# Building a minibinder against an Asgard GTP-binding protein

The target is a GTP-binding protein from the Asgard group, archaea known as close relatives of the eukaryotes. The sequence used here may be only one domain of it.

Target sequence: MSYKILEFNIAIVGPRDAGKTKLFPEIRDKKKTEREVILSEVESDVHLKLQRIHTPFDKDSIDFSEFDGIIGVYDATSIDTYEELKESLLSIKHEMEKKPLFIVGNKLNPGEPCATENTVTTDIGYNKVIFCMSEYKSRKEFEIRLRWFAADLVRRLER

The binder is a minibinder of 64 residues, a small bundle of helices joined by short loops.

Starting binder: MMSIEELKEKIIKLVKEKNFSKAITELQDVNEKLAFELFLAIYDSDTLEEKIEKAKEVLKKLEQ

The site lies mostly on target helices, with E117 and N118 at one end and a long stretch from K140 to R156 forming the main surface. A strand, V129 to C132, runs through it, and the loop residues E41, P100 and K128 complete it. The chemistry is mixed. W148, I144, I130 and A151 offer greasy surface, while E117, E141 and D152 carry negative charge and K128, K140, R145 and R155 carry positive charge.

Every structure and every outcome below was computed, and nothing was measured in a laboratory. The starting binder had no settled predicted position on the target, so at first there were no dependable contacts to reason from. Each mutant was compared with the template, meaning the best design so far.

1. The first mutant was E17->Y/T25->I/F39->R, with one mutation in each of the binder's first three helices. With these in place, the template was predicted to remain the better binder of the target. Neither design had a settled position, so no contacts explain the result. F39->R swapped a greasy aromatic ring for a positively charged chain, which may have hurt, but the three mutations were never separated. The template stayed unchanged.

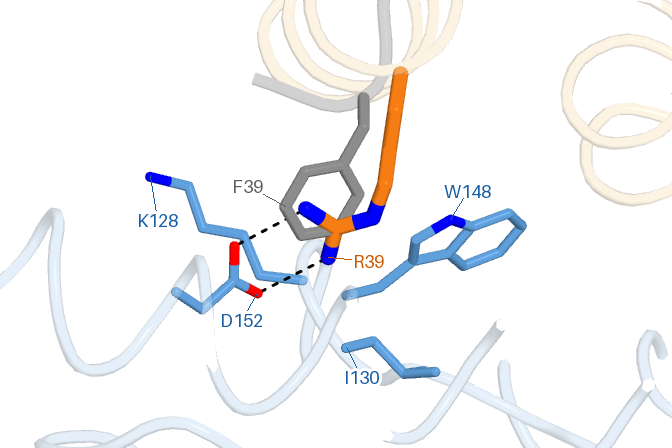
The F39->R mutation, with the old side chain in gray, the new one in orange and the target's K128, I130, W148 and D152 in blue. Throughout, dashed lines are the polar contacts of just the one model drawn; some don't hold up in repeat predictions, and the text doesn't count them.

2. Next came F36->V/L40->A, two mutations one turn apart on the binder's helix 3. Their effect on predicted binding was negative. Again there was no reliable position before or after, so lost contacts could not be identified. Both mutations did shrink a hydrophobic side chain, and a plausible reading is that the helix had less greasy surface to offer. Which of the two mattered more is unknown, and the template was kept.

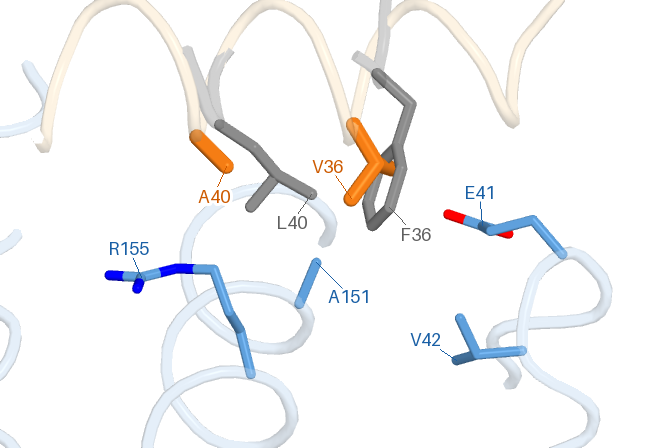
The F36->V/L40->A mutations beside the target's E41, V42, A151 and R155.

3. The third mutant, I24->Y/Y43->R, added an aromatic ring on helix 2 and removed one from helix 3, putting a positive charge in its place. Within the binder, this pair did not alter the predicted affinity for the target. With no settled position for either design, the contacts are silent on why. The two mutations could each have been neutral, or one could have offset the other. Neither was carried forward.

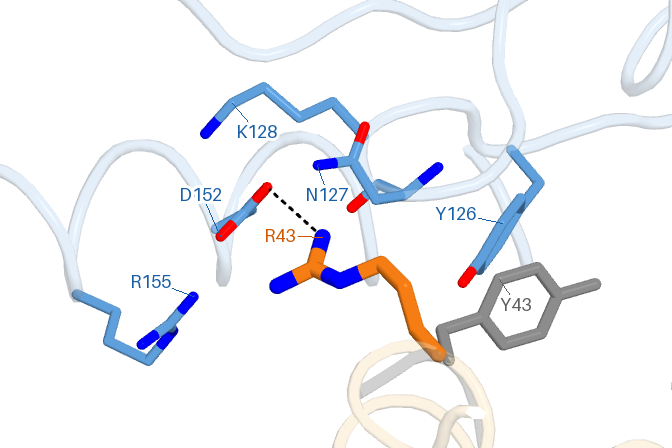
The Y43->R mutation, with the old binder laid onto the new pose, near the target's Y126, N127, K128, D152 and R155.

4. F20->I was a single mutation at the start of the binder's helix 2, trading an aromatic side chain for a branched aliphatic one. Seemingly, the mutant's predicted affinity was the same as the template's. Neither residue had a dependable contact to compare. Since isoleucine is also hydrophobic, the mutation kept the general character of the position, which may be why little changed. The template kept its phenylalanine.

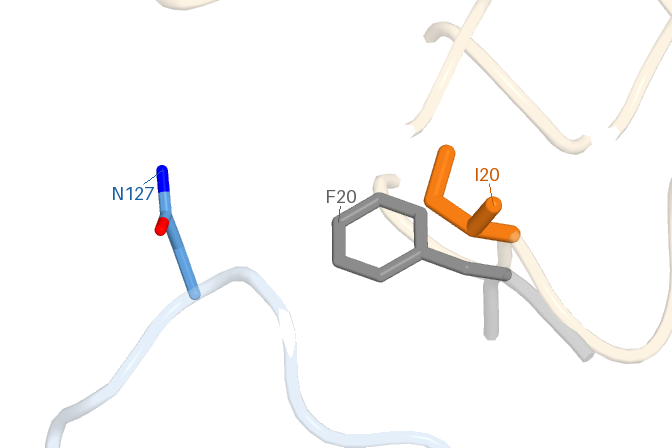
The F20->I mutation, with the target's N127 drawn.

5. F39->W/K51->R paired a mutation on helix 3 with one on helix 4. The mutant was predicted to bind the target about as well as the template. Both mutations were conservative: one aromatic ring replaced another, and one positive charge replaced another. That likeness may account for the lack of change, although no settled contacts were available to confirm it. Neither mutation entered the template.

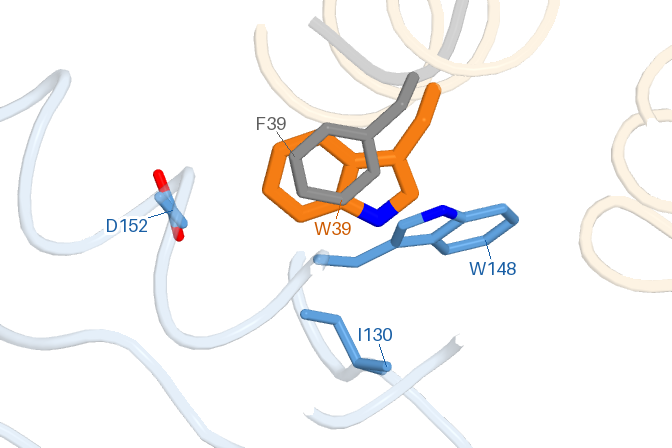
The F39->W mutation beside the target's I130, W148 and D152.

6. F36->G/Y43->E removed two aromatic side chains from helix 3, leaving no side chain at position 36 and a negative charge at position 43. By prediction, this mutant should bind the target less tightly than the template. There was still no dependable position to inspect. Losing two rings at once is a reasonable suspect, but the pair does not show which loss counted. The template was retained.

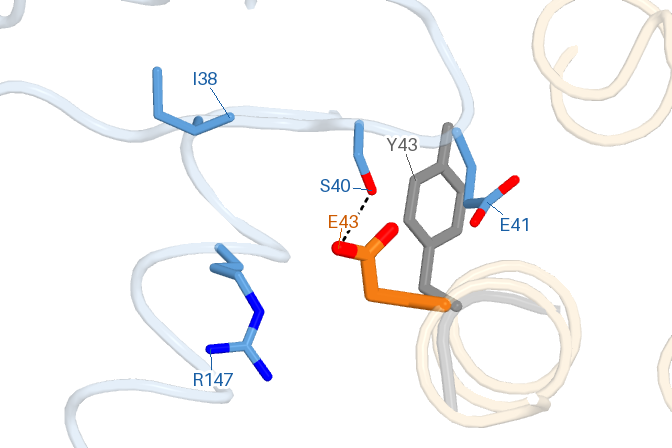
The Y43->E mutation, with the old binder laid onto the new pose, near the target's I38, S40, E41 and R147.

7. E17->A/D44->L/S45->A touched the end of helix 1, the end of helix 3 and the loop that follows. Two negative charges and a hydroxyl gave way to nonpolar side chains. The template was expected to be matched, not beaten, as a binder of the target. With no settled contacts on either side, the reason is open, and opposing effects could have cancelled. None of the three mutations was kept.

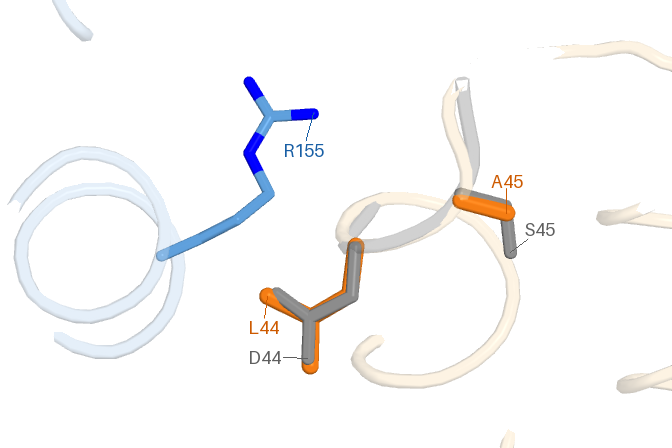
The D44->L/S45->A mutations, with the old binder laid onto the new pose, near the target's R155.

8. Y43->D tested position 43 of helix 3 by itself, replacing a large aromatic side chain with a short, negatively charged one. The effect on predicted binding was negative. This time no second mutation could share the blame. The contacts were still unsettled, but the loss of the tyrosine's ring is a likely cause. Y43 therefore stayed in the template.

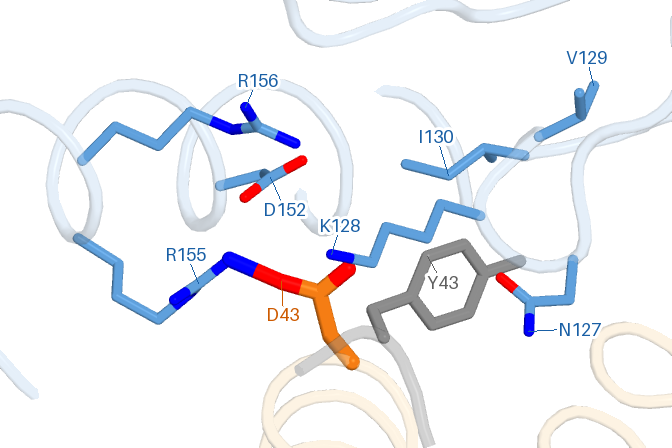
The Y43->D mutation near the target's N127, K128, V129, I130, D152, R155 and R156.

9. N19->T changed one residue in the loop between helices 1 and 2, exchanging an amide side chain for a smaller one with a hydroxyl and a methyl group. Within the binder, it increased the predicted affinity for the target by a large margin. The mutant also gained a settled predicted position, in which T19 rested against the target's E117 and N118. N19 had no dependable contacts for comparison, so the contacts do not fully explain so large a gain. N19->T became part of the template.

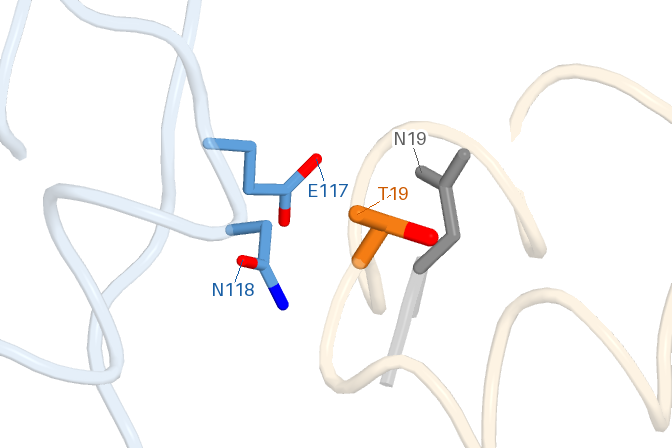
The N19->T mutation beside the target's E117 and N118.

10. I24->Y/T25->S/L40->F placed two mutations on helix 2 and one on helix 3. Seemingly, the mutant's predicted affinity was higher than the template's. I24 had touched the target's W148, and Y24 reached R145 as well. T25 had hydrogen-bonded to R145, and S25 added E141. L40 had packed against R155, while F40 also covered A151 and D152. The binder shifted too: T19 left E117 and N118, F20 settled against E117, and S21 gained hydrogen bonds to R145. The broader aromatic contact probably helped, but no single mutation can take the credit. All three were carried forward.

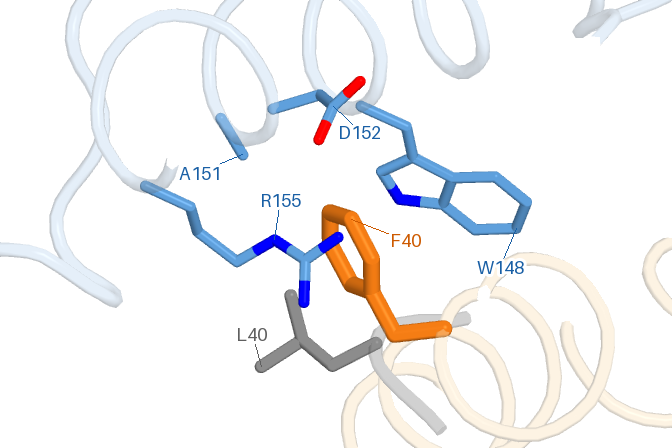
The L40->F mutation beside the target's W148, A151, D152 and R155.

11. Y24->W took the new tyrosine on helix 2 and enlarged it to tryptophan. The mutant was predicted to bind the target far less avidly than the template. Its own contacts do not show why, because W24 still lay against the target's R145 and W148. The changes were elsewhere: F20 lost its packing on E117, and the binder's E32 came close to the target's E41, a like charge. The bulkier ring may have disturbed its surroundings. Y24 remained in the template.

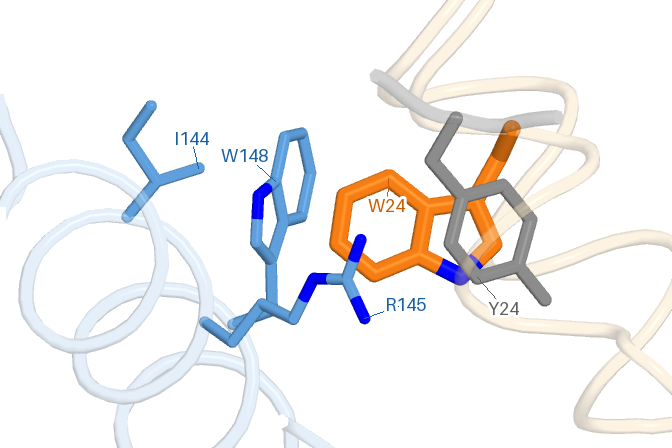
The Y24->W mutation beside the target's I144, R145 and W148.

12. N31->D/E32->L altered the loop before helix 3 and the first residue of that helix. By prediction, this mutant should bind the target more tightly than the template. Neither original residue had a lasting contact with the target, and D31 gained none. L32, however, packed against I144. A hydrophobic side chain meeting another is a sensible explanation for the gain, though D31 was never tested alone. Both mutations joined the template.

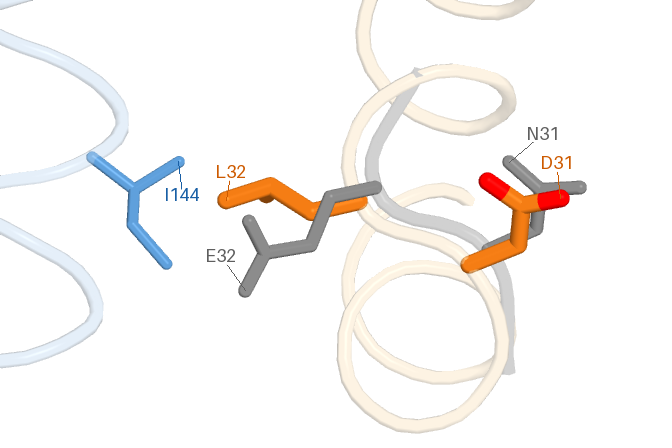
The N31->D/E32->L mutations, with the target's I144 drawn.

13. Y43->R returned to position 43, now in a template with a settled position. The template was predicted to be the better binder by a wide margin. Y43 had packed against the target's K128, V129, I130 and D152 and hydrogen-bonded to D152. R43 formed a salt bridge with D152 but lost the packing on V129 and I130, and its positive charge sat near K128, R155 and R159. That lost packing and added repulsion probably outweighed the salt bridge. The tyrosine was kept.

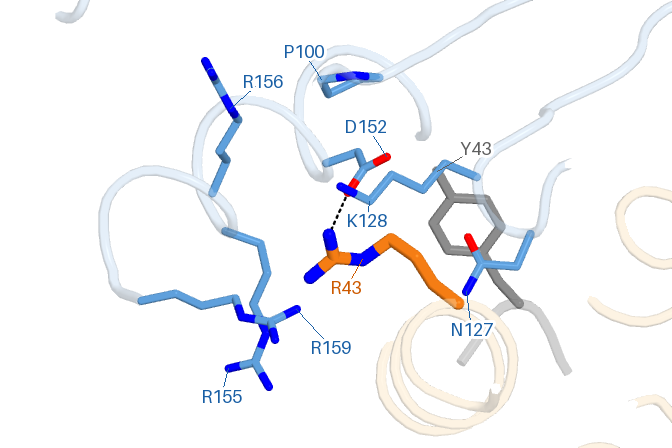
The Y43->R mutation near the target's P100, N127, K128, D152, R155, R156 and R159.

14. D46->G removed a negatively charged side chain from the loop between helices 3 and 4. Its effect on predicted binding was strongly negative. The contacts do not explain this: D46 had no lasting contact with the target, and G46 made only a marginal one with N127. Glycine is the most flexible residue, so a looser loop is possible, but that remains a guess. D46 stayed in the template.

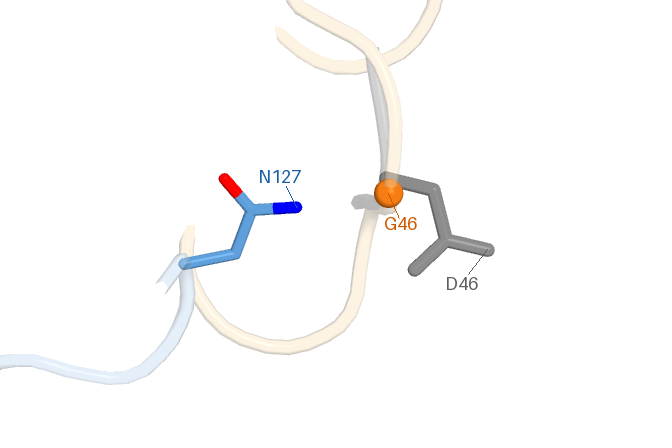
The D46->G mutation, with the target's N127 drawn.

15. E17->D/A35->E shortened an acidic side chain at the end of helix 1 and introduced a new one on helix 3. Within the binder, the pair decreased the predicted affinity for the target. E17 had only grazed the target's N118, and D17 lost even that. A35 and E35 both lay against W148, but a charged group is a poorer match for that largely greasy surface. F20 also lost its contacts with E117. The two mutations were not separated, and neither was kept.

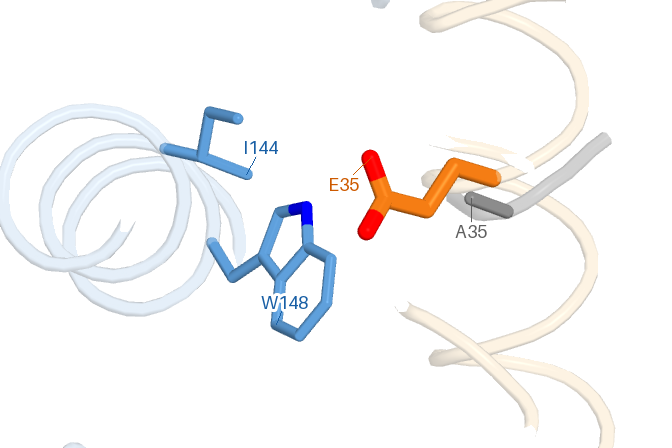
The A35->E mutation beside the target's I144 and W148.

16. F20->H replaced the phenylalanine at the start of helix 2 with a smaller, more polar ring. Seemingly, the mutant's predicted affinity was much lower than the template's. The backbone hydrogen bond from position 20 to the target's E117 survived, but the side chain's packing on E117 did not. Losing that hydrophobic bulk is the likeliest reason. F20 was retained.

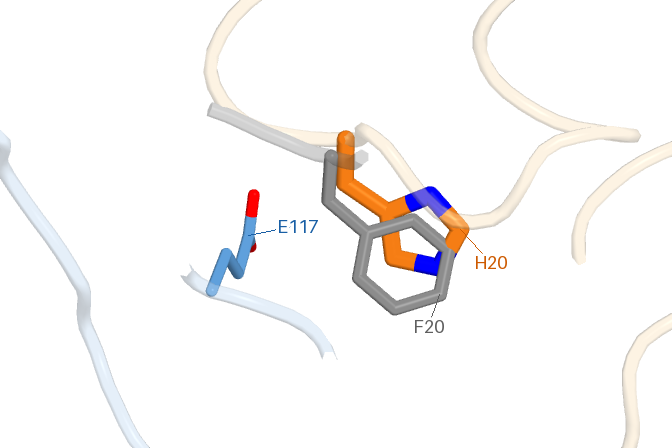
The F20->H mutation beside the target's E117.

The best design overall was the N31->D/E32->L mutant, which also carried N19->T and I24->Y/T25->S/L40->F. It was predicted to bind far better than the starting binder.

Final binder: MMSIEELKEKIIKLVKEKTFSKAYSELQDVDLKLAFELFFAIYDSDTLEEKIEKAKEVLKKLEQ

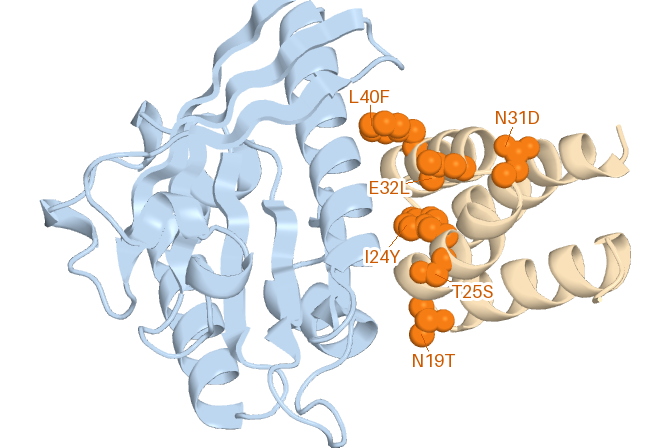
The whole final complex, with the target in pale blue, the binder in pale orange and the side chains that differ from the start as orange spheres.

**What this target wants from a binder**

The predictions favor a hydrophobic, largely aromatic face on helix 3. In the final model, F36, F39 and F40 cover the target's W148, I130 and A151, with L32 on I144 and the small A35 against W148. Shrinking positions 36 and 40 together was unfavorable, as was a set of mutations that put arginine at 39. Tryptophan at 39, tested alongside another mutation before the position had settled, looked neutral.

Position 43 favors tyrosine, which combines ring packing with a hydrogen bond to the target's D152. Aspartate alone was worse, glutamate was worse in a pair, and arginine alone was far worse in the settled complex. Arginine had looked neutral earlier, but only beside I24->Y and without a settled position.

Helix 2 calls for a different mix. F20 should stay hydrophobic: histidine was strongly disfavored, while isoleucine was neutral in the unsettled starting design. Tyrosine suits position 24 better than tryptophan. S21, S25 and Q28 supply hydrogen bonds around the target's E141 and R145, while D29 and D44 pair their negative charges with its basic residues. Those pairings are modelled contacts, not lessons from single mutations.

The loops matter as well. Threonine at 19 brought a large predicted gain, and glycine at 46 a large loss, though contacts fully explain neither. The predictions therefore favor keeping both T19 and D46, and avoiding positive charge at 43, lost bulk along helix 3 and polar replacements for F20.